# Editing a minibinder against 1,4-dihydroxy-2-naphthoyl-CoA hydrolase

The target is 1,4-dihydroxy-2-naphthoyl-CoA hydrolase from Actinomycetota.

Target sequence: MLRTAGTLVERMGIELVEAAPERLVATMPVAGNTQPYGLLHGGASVVLAETLGSVGAALHAGPDRVAVGVDVNATHHRAVREGTVTGTAEPLHLGRTTASYQVVVTDEAGRRVCTARITSQLRDAPPR

Starting binder sequence: MVRVYDVEYENGKGQTRLLTIYLKDLPDADQSAQIVLDFLKAWGMKVLSMEAYDITEEEYRNQ

Predicted starting complex, target first:
């Protein structure tokens, strides 16, 4: 049994809304995820993006493989002070050995806050 | 066809949330359902209900 208590996803309030290899959506509150000047921490956006890319890669991999993250790139476009941001992930490449996602983080007005690229390597799952 | 799972779950704060999972190109319904159950278990979700149904690929694309 896996626990979510104490996980980064739980601590940051990240919640999945939609999941498919072809599209993932999650939300994250700004409150509790701010940098010292009260704006959404850029690293929080990266965690949201990494989470979505990892879920997408895991769903693409199926039961016989696991996804291991190997690269994250992010560009921060707009500051956010309050409310909820939404991450939307769509695939750049879904292969046998590699999965790559673009994740766009938007504010409540739909304005682009962060653009990220998440790349995972797919490997055979260990024996149960 | 695309298999859809509409999941109602309780988050760590006791709030009811909705998650929709889409899977396609799977060999059968039992394998598809097991992938979803394993995913939900891995995320530690307290599942309140889950409904499954199929939609066409055109309906999926038009969302």
């Amino acid at each position: 049994m896996l626990r979510t208590a104490g996980t980064l996803v739980e601590r940051m309030g990240i919640e999945l809304v939609e999941a498919a290899p072809e599209r993932l959506v999650a939300t994250m509150p700004v409150a509790g995820n701010t940098q010292p000047y009260g704006l959404l921490h850029g690293g929080a956006s990266v965690v949201l993006a990494e989470t979505l890319g990892s879920v997408g890669a895991a769903l693409h991999a199926g039961p016989d493989r696991v996804a291991v993250g190997v690269d994250v790139n992010a560009t921060h476009h707009r500051a956010v002070r309050e409310g909820t941001v939404t991450g939307t992930a769509e695939p750049l490449h879904l292969g046998r050995t590699t999965a790559s996602y673009q994740v766009v983080v938007t504010d409540e007005a739909g304005r682009r806050v962060c653009t990220a690229r998440i790349t995972s390597q797919l490997r055979d799952a260990p024996p149960r | 066809m695309v298999r859809v799972y509409d999941v109602e779950y309780e988050n760590g704060k006791g709030q009811t949330r909705l998650l929709t999972i889409y899977l396609k190109d799977l060999p059968d319904a039992d394998q598809s359902a097991q992938i979803v159950l394993d995913f939900l278990k891995a995320w530690g979700m307290k599942v309140l209900s889950m409904e499954a149904y199929d939609i066409t690929e055109e309906e999926y694309r038009n969302q």

All structures and binding effects here are computational predictions, not experimental measurements.

## Design 1

Q: With the starting binder as the baseline, what does Leu18Met/Leu19Glu do in its second strand?

A: Predicted affinity decreases sharply, and no reliable binding mode emerges. Binder Leu18 only grazes the target, but Leu19 rests against target Leu16, Val17 and Glu18. A negative charge probably suits that spot poorly, though either edit could contribute.

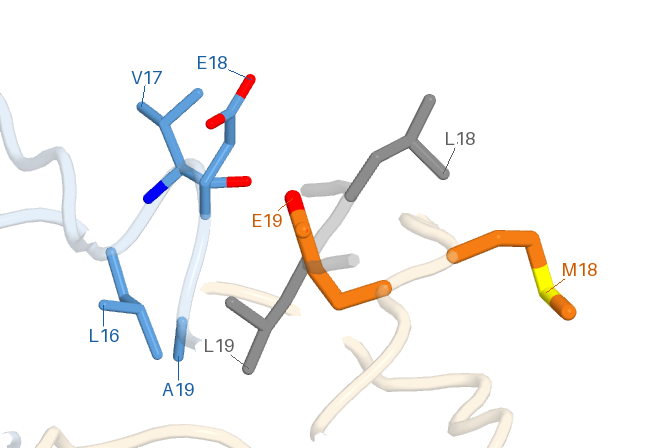
Leu18Met/Leu19Glu near target Leu16 through Ala19, with old side chains gray, new ones orange and target residues blue. The close-ups each come from a single predicted structure, whose polar contacts are dashed; the description keeps to bonds found in a majority of the models.

## Design 2

Q: What about Thr20Ala, next along the strand?

A: Predicted affinity holds steady. Both residues hydrogen-bond to target Val17 and Ala19 backbone to backbone, which plausibly leaves the side chain free to vary. Binder Lys24 gains a salt bridge to target Glu22, but the edit is not kept.

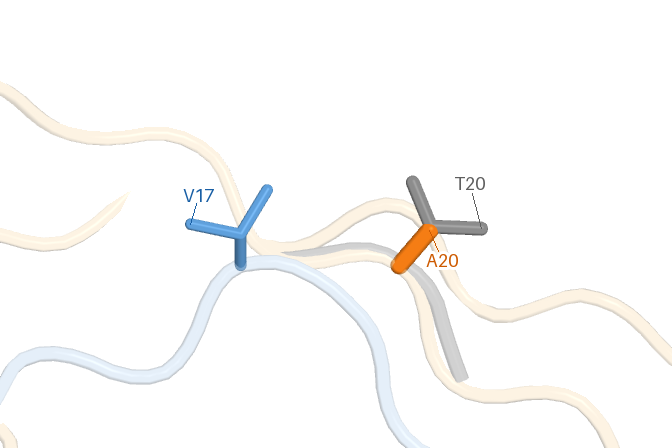
Thr20Ala beside target Val17.

## Design 3

Q: How does the binder respond to Leu19Tyr/Phe39Tyr?

A: Predicted affinity decreases greatly, leaving the binder's placement uncertain. In the baseline, Leu19 covers the target strand, while Phe39 in the first helix meets target Leu16, Val55 and Leu59. Added bulk and hydroxyl groups may fit poorly at either site.

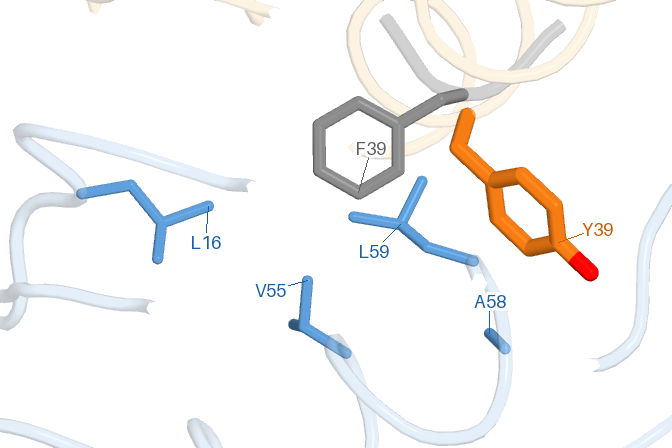
Phe39Tyr overlaid on the earlier pose, with target Leu16, Val55, Ala58 and Leu59.

## Design 4

Q: What follows from Leu19Arg/Trp43Tyr?

A: A large decrease in predicted affinity, with no dependable complex. Arginine brings charge to a hydrophobic contact, and tyrosine replaces the first helix's large ring against target Val9, Leu16, Thr51 and Val55. Their effects cannot be separated.

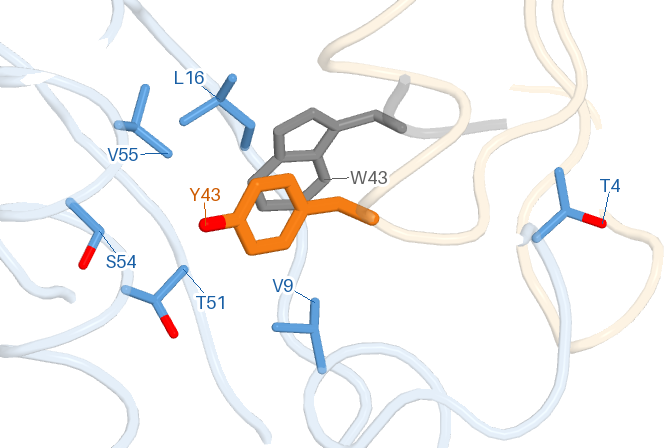
Trp43Tyr among target Val9, Leu16, Thr51 and Val55.

## Design 5

Q: And Trp43Phe on its own?

A: Predicted affinity is about the same, so the baseline stands. Phenylalanine reaches the same target residues as tryptophan, suggesting that a smaller nonpolar ring suffices. Binder Gln31 and Ile35 also pick up contacts with target Pro63 and Gly62, respectively.

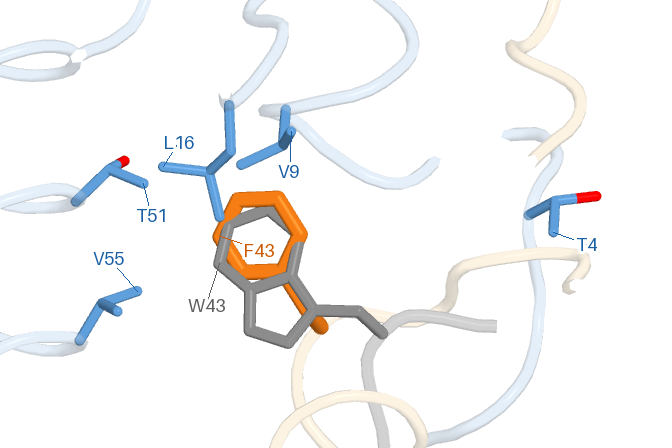
Trp43Phe with target Val9, Leu16, Thr51 and Val55.

## Design 6

Q: What does Tyr9Phe/Lys24Asp do in the first strand and a loop?

A: It decreases predicted affinity. Without its hydroxyl, binder residue 9 loses its hydrogen bond to the backbone of target Leu16. Binder Asp24 also sets a negative charge near target Glu22. Either change could explain the loss.

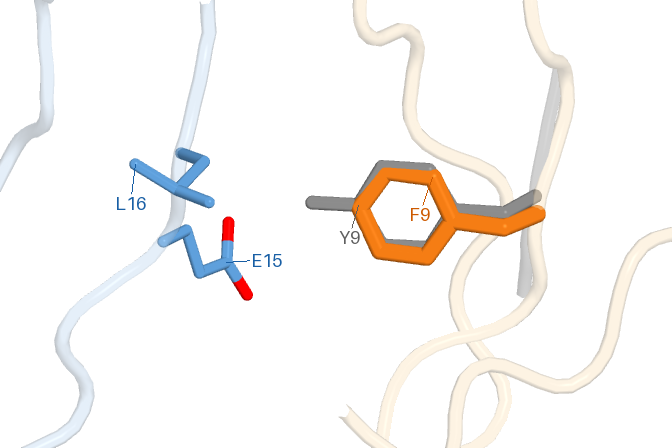
Tyr9Phe beside target Glu15 and Leu16.

## Design 7

Q: How does Ile21Val/Ala42Ser fare?

A: Predicted affinity hardly moves, and neither edit is kept. In the second strand, Val21 settles against target Ala19, which isoleucine only brushes. Helix residue 42 makes marginal contact with target Leu2 either way.

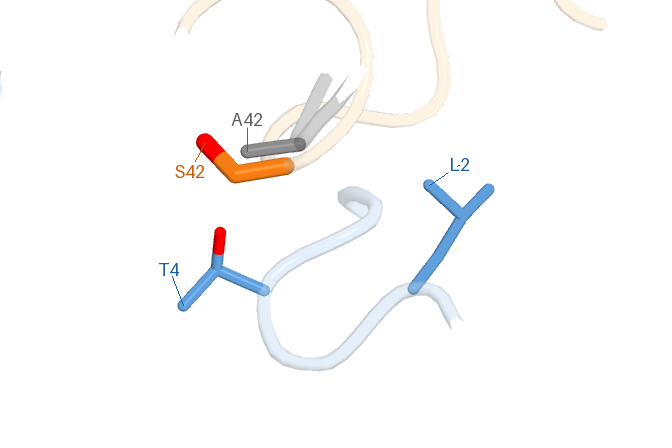
Ala42Ser near target Leu2 and Thr4.

## Design 8

Q: What happens with Leu19Val/Gly44Ser?

A: Predicted affinity decreases. Val19 still meets target Leu16 and Val17 but loses Glu18, and binder Phe39 loses target Leu59. Loop residue Ser44 gains target Thr4 and binder Lys24 pairs with target Glu22, apparently without compensating.

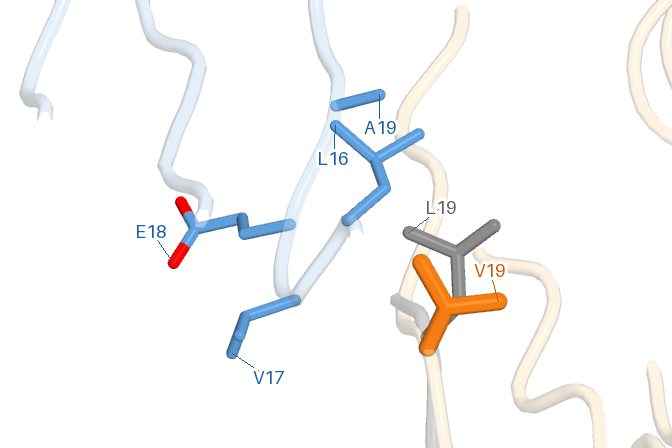
Leu19Val against target Leu16 through Ala19.

## Design 9

Q: Where does Arg17Tyr/Tyr60Gly lead?

A: To roughly unchanged predicted affinity and the same baseline. Strand residue 17 keeps touching target Glu15 but loses its salt bridge, while residue 60 in the second helix gives up its hydrogen bond and packing with target Glu22. Those contacts may be dispensable, or offset by a new hydrogen bond from binder Tyr9 to target Glu15.

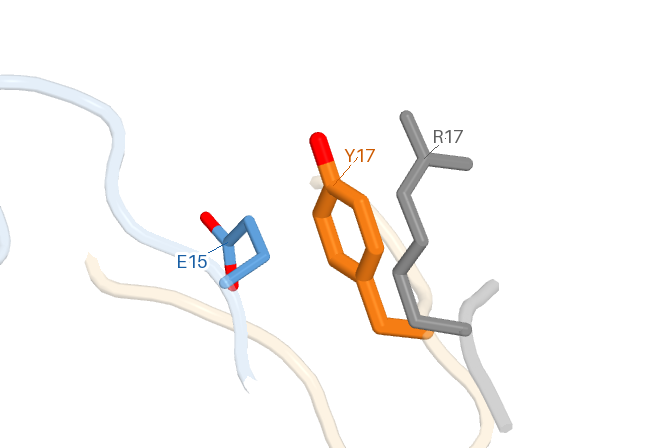
Arg17Tyr beside target Glu15.

## Design 10

Q: What is the effect of Ile21Val/Ala42Tyr?

A: Predicted affinity stays level, and the edits are set aside. Val21 again meets target Ala19. Even tyrosine at binder position 42 only skims target Leu2, suggesting a peripheral site.

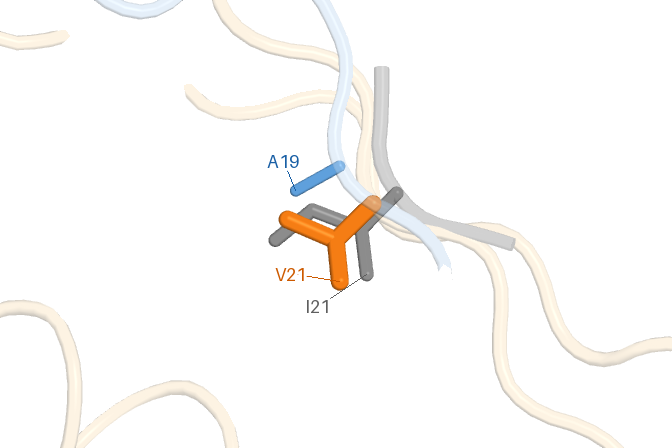
Ile21Val next to target Ala19.

## Design 11

Q: What does Leu23Tyr do at the end of the second strand?

A: Predicted affinity decreases. Leucine lightly touches target Pro21, whereas tyrosine lightly touches target Leu59. These faint contacts do not explain the loss.

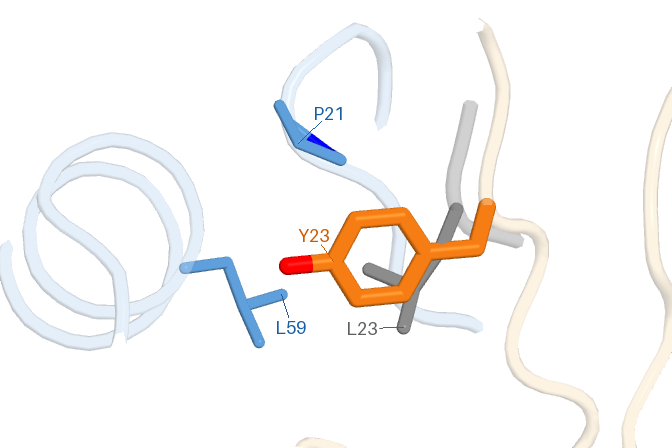
Leu23Tyr with target Pro21 and Leu59.

## Design 12

Q: How does Asn11His/Gly44Leu compare with the baseline?

A: Predicted affinity decreases steeply, and the binder has no credible placement. In the baseline, Asn11 in the first strand hydrogen-bonds to target Glu15, while Gly44 grazes target Leu2 and Thr4. Disturbing that bond may matter, but this pair alone cannot show it.

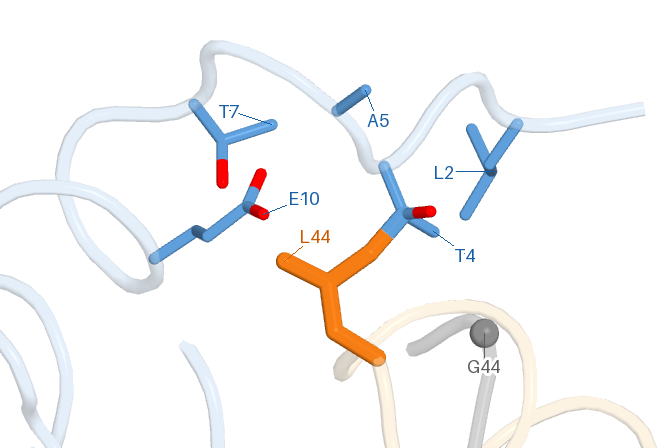
Gly44Leu near target Leu2, Thr4, Ala5, Thr7 and Glu10.

## Design 13

Q: What comes of the neighboring rings in Thr20Phe/Ile21Phe?

A: No real change in predicted affinity, so neither is kept. Phe20 preserves the backbone bonds to target Val17 and Ala19, and Phe21 reaches target Ala19 and Leu59. Binder Phe39 and Trp43 lose target Leu59 and Leu16, respectively, so gains and losses may cancel.

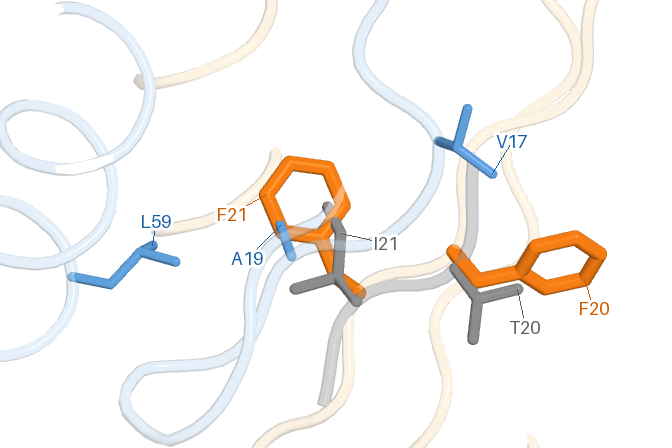
Thr20Phe/Ile21Phe with target Val17, Ala19 and Leu59.

## Design 14

Q: What about Leu19Lys/Gly44Tyr?

A: Predicted affinity decreases sharply, with no trustworthy arrangement of the complex. Lysine puts charge where leucine covers target Leu16, Val17 and Glu18. That echoes the earlier charged replacements, although the bulky loop tyrosine could also contribute.

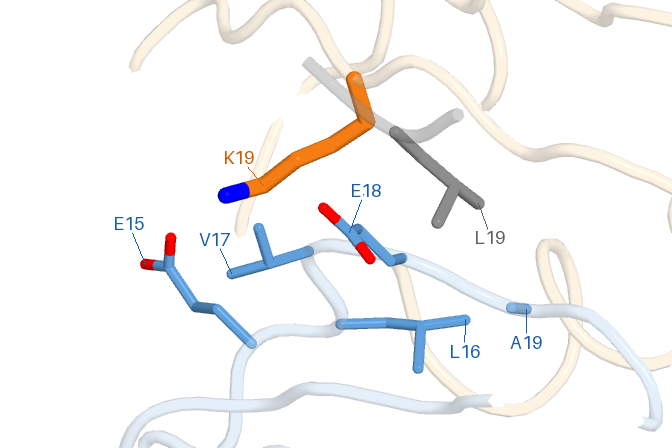
Leu19Lys alongside target Glu15 through Ala19.

## Design 15

Q: What does Leu19Val do alone?

A: It decreases predicted affinity. Valine again keeps target Leu16 and Val17 but loses Glu18, while binder Lys24 gains its salt bridge to target Glu22. With the edit isolated, hydrophobicity alone seems insufficient: leucine's reach and shape probably matter too.

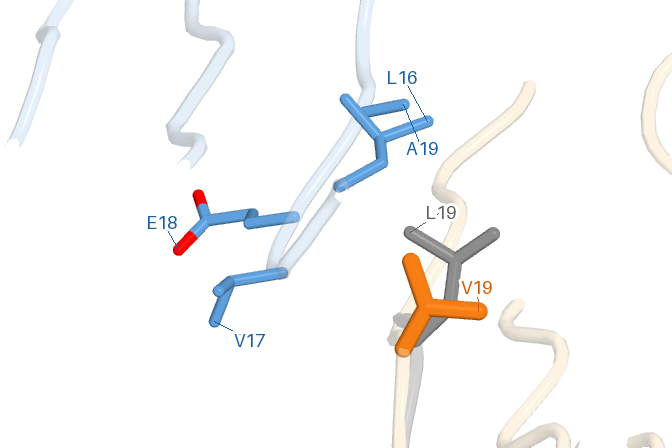
Leu19Val beside target Leu16 through Ala19.

## Design 16

Q: How does Gly44Leu/Asp54Tyr fare?

A: Predicted affinity increases, and this becomes the baseline. Leu44 lies against target Arg3 and Thr4, in a region glycine scarcely reaches. Residue 54 in the third strand has no lasting target contact before or after. The loop packing is a plausible cause, though neither edit is isolated. Asn11His now looks the likelier problem in design 12.

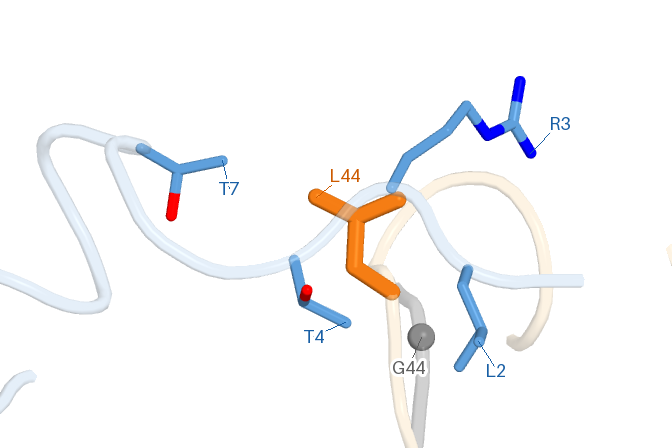
Gly44Leu with target Leu2, Arg3, Thr4 and Thr7.

## Design 17

Q: What happens when Thr20Val/Asp38Arg is added?

A: Predicted affinity is essentially unchanged, and the pair is dropped. Val20 retains the backbone pairing. Helix residue 38 trades a salt bridge with target Arg128 for hydrogen bonds to the backbone of target Gly62, Pro63 and Arg65, plus packing against that proline. The exchange may be about even.

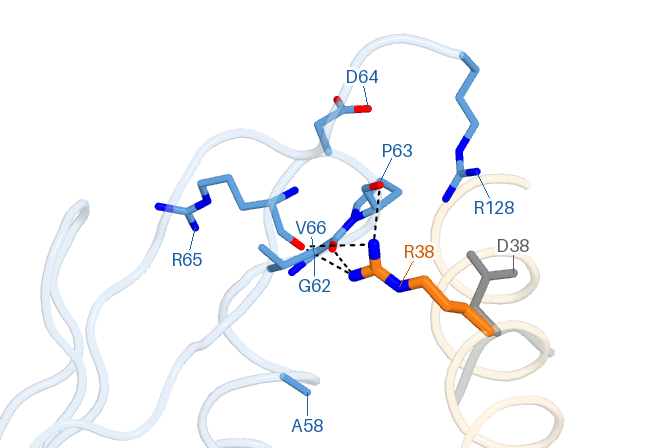
Asp38Arg near target Gly62, Pro63, Arg65 and Arg128.

## Design 18

Q: What does Ser32Lys/Asp38Asn do in the first helix?

A: Predicted affinity increases greatly, and both edits join the baseline. Where serine makes no steady contact, Lys32 hydrogen-bonds to the backbone of target Leu59 and lies along target Leu59 and Gly62. Its long chain and terminal amine may suit this end of a target helix. Binder residue 38 loses its salt bridge to target Arg128 and gains no replacement.

The binder also shifts: Ile35 gains target Ala58, and binder Val36 gains target Ala19 and Leu59. Meanwhile, binder Tyr22 leaves target Ala20, and binder Phe39 leaves target Leu16 and Leu59. Either edit, or both, could drive this rearrangement.

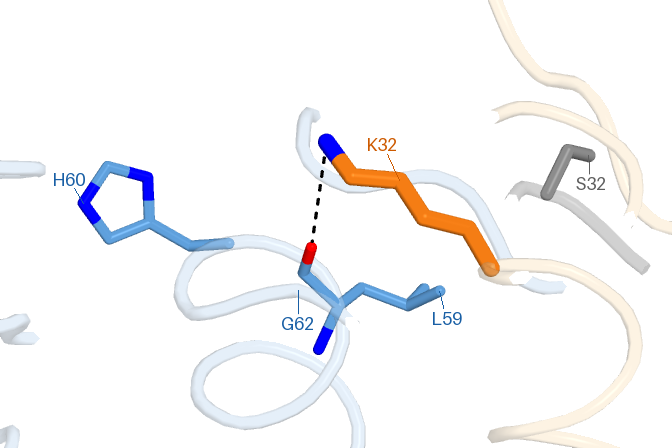
Ser32Lys near target Leu59, His60 and Gly62, with the old binder overlaid on the new pose.

## Design 19

Q: What follows from the loop edit Asp28Ile?

A: An increase in predicted affinity, so the edit is kept. Both side chains merely brush target Pro63, leaving the gain unexplained by direct contact. Binder Lys24 forms a salt bridge with target Glu22, but that also appears in designs that do not improve.

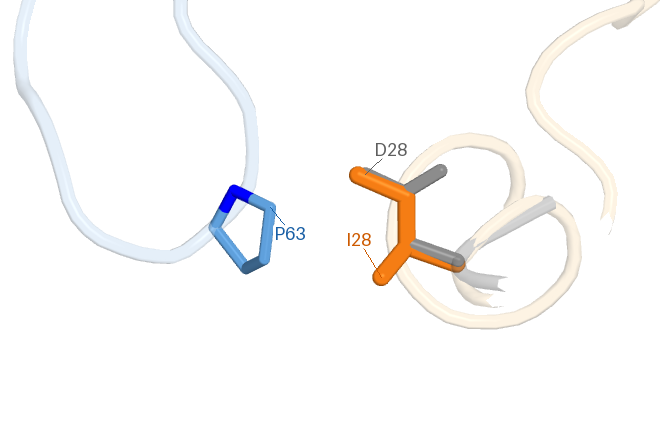
Asp28Ile near target Pro63.

## What this target wants

The best overall is design 19, carrying Asp28Ile/Ser32Lys/Asp38Asn/Gly44Leu/Asp54Tyr. Its predicted affinity is far above the starting binder's, and its interface is modelled with confidence.

Final binder sequence: MVRVYDVEYENGKGQTRLLTIYLKDLPIADQKAQIVLNFLKAWLMKVLSMEAYYITEEEYRNQ

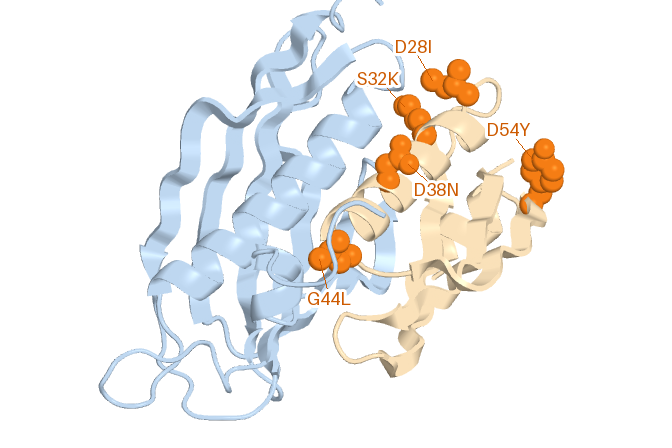
The final complex, with the target pale blue, the binder pale orange and side chains that differ from the start as orange spheres.

The predictions favor a binder strand whose positions 20 and 22 pair with the target backbone at Val17 and Ala19. Binder position 20 accepts varied side chains, whereas position 19 prefers leucine among those tried. Polar Tyr9 and Asn11 appear worth keeping for their hydrogen bonds to target Leu16 and Glu15, though neither is edited alone.

Along the binder's first helix, the favored arrangement puts hydrophobic Ile35, Val36 and Phe39 over target Val55, Ala58 and Leu59, with tryptophan or phenylalanine at binder position 43 against target Val9, Leu16, Thr51 and Val55. The predicted gains come from binder Lys32 together with Asn38, Leu44 together with Tyr54, and Ile28 alone.

The predictions argue against shortening binder Leu19 to valine or placing tyrosine at position 23. Less certainly, because the evidence comes from paired edits, they also disfavor a charge or tyrosine at position 19 and an acidic residue at position 24, close to target Glu22.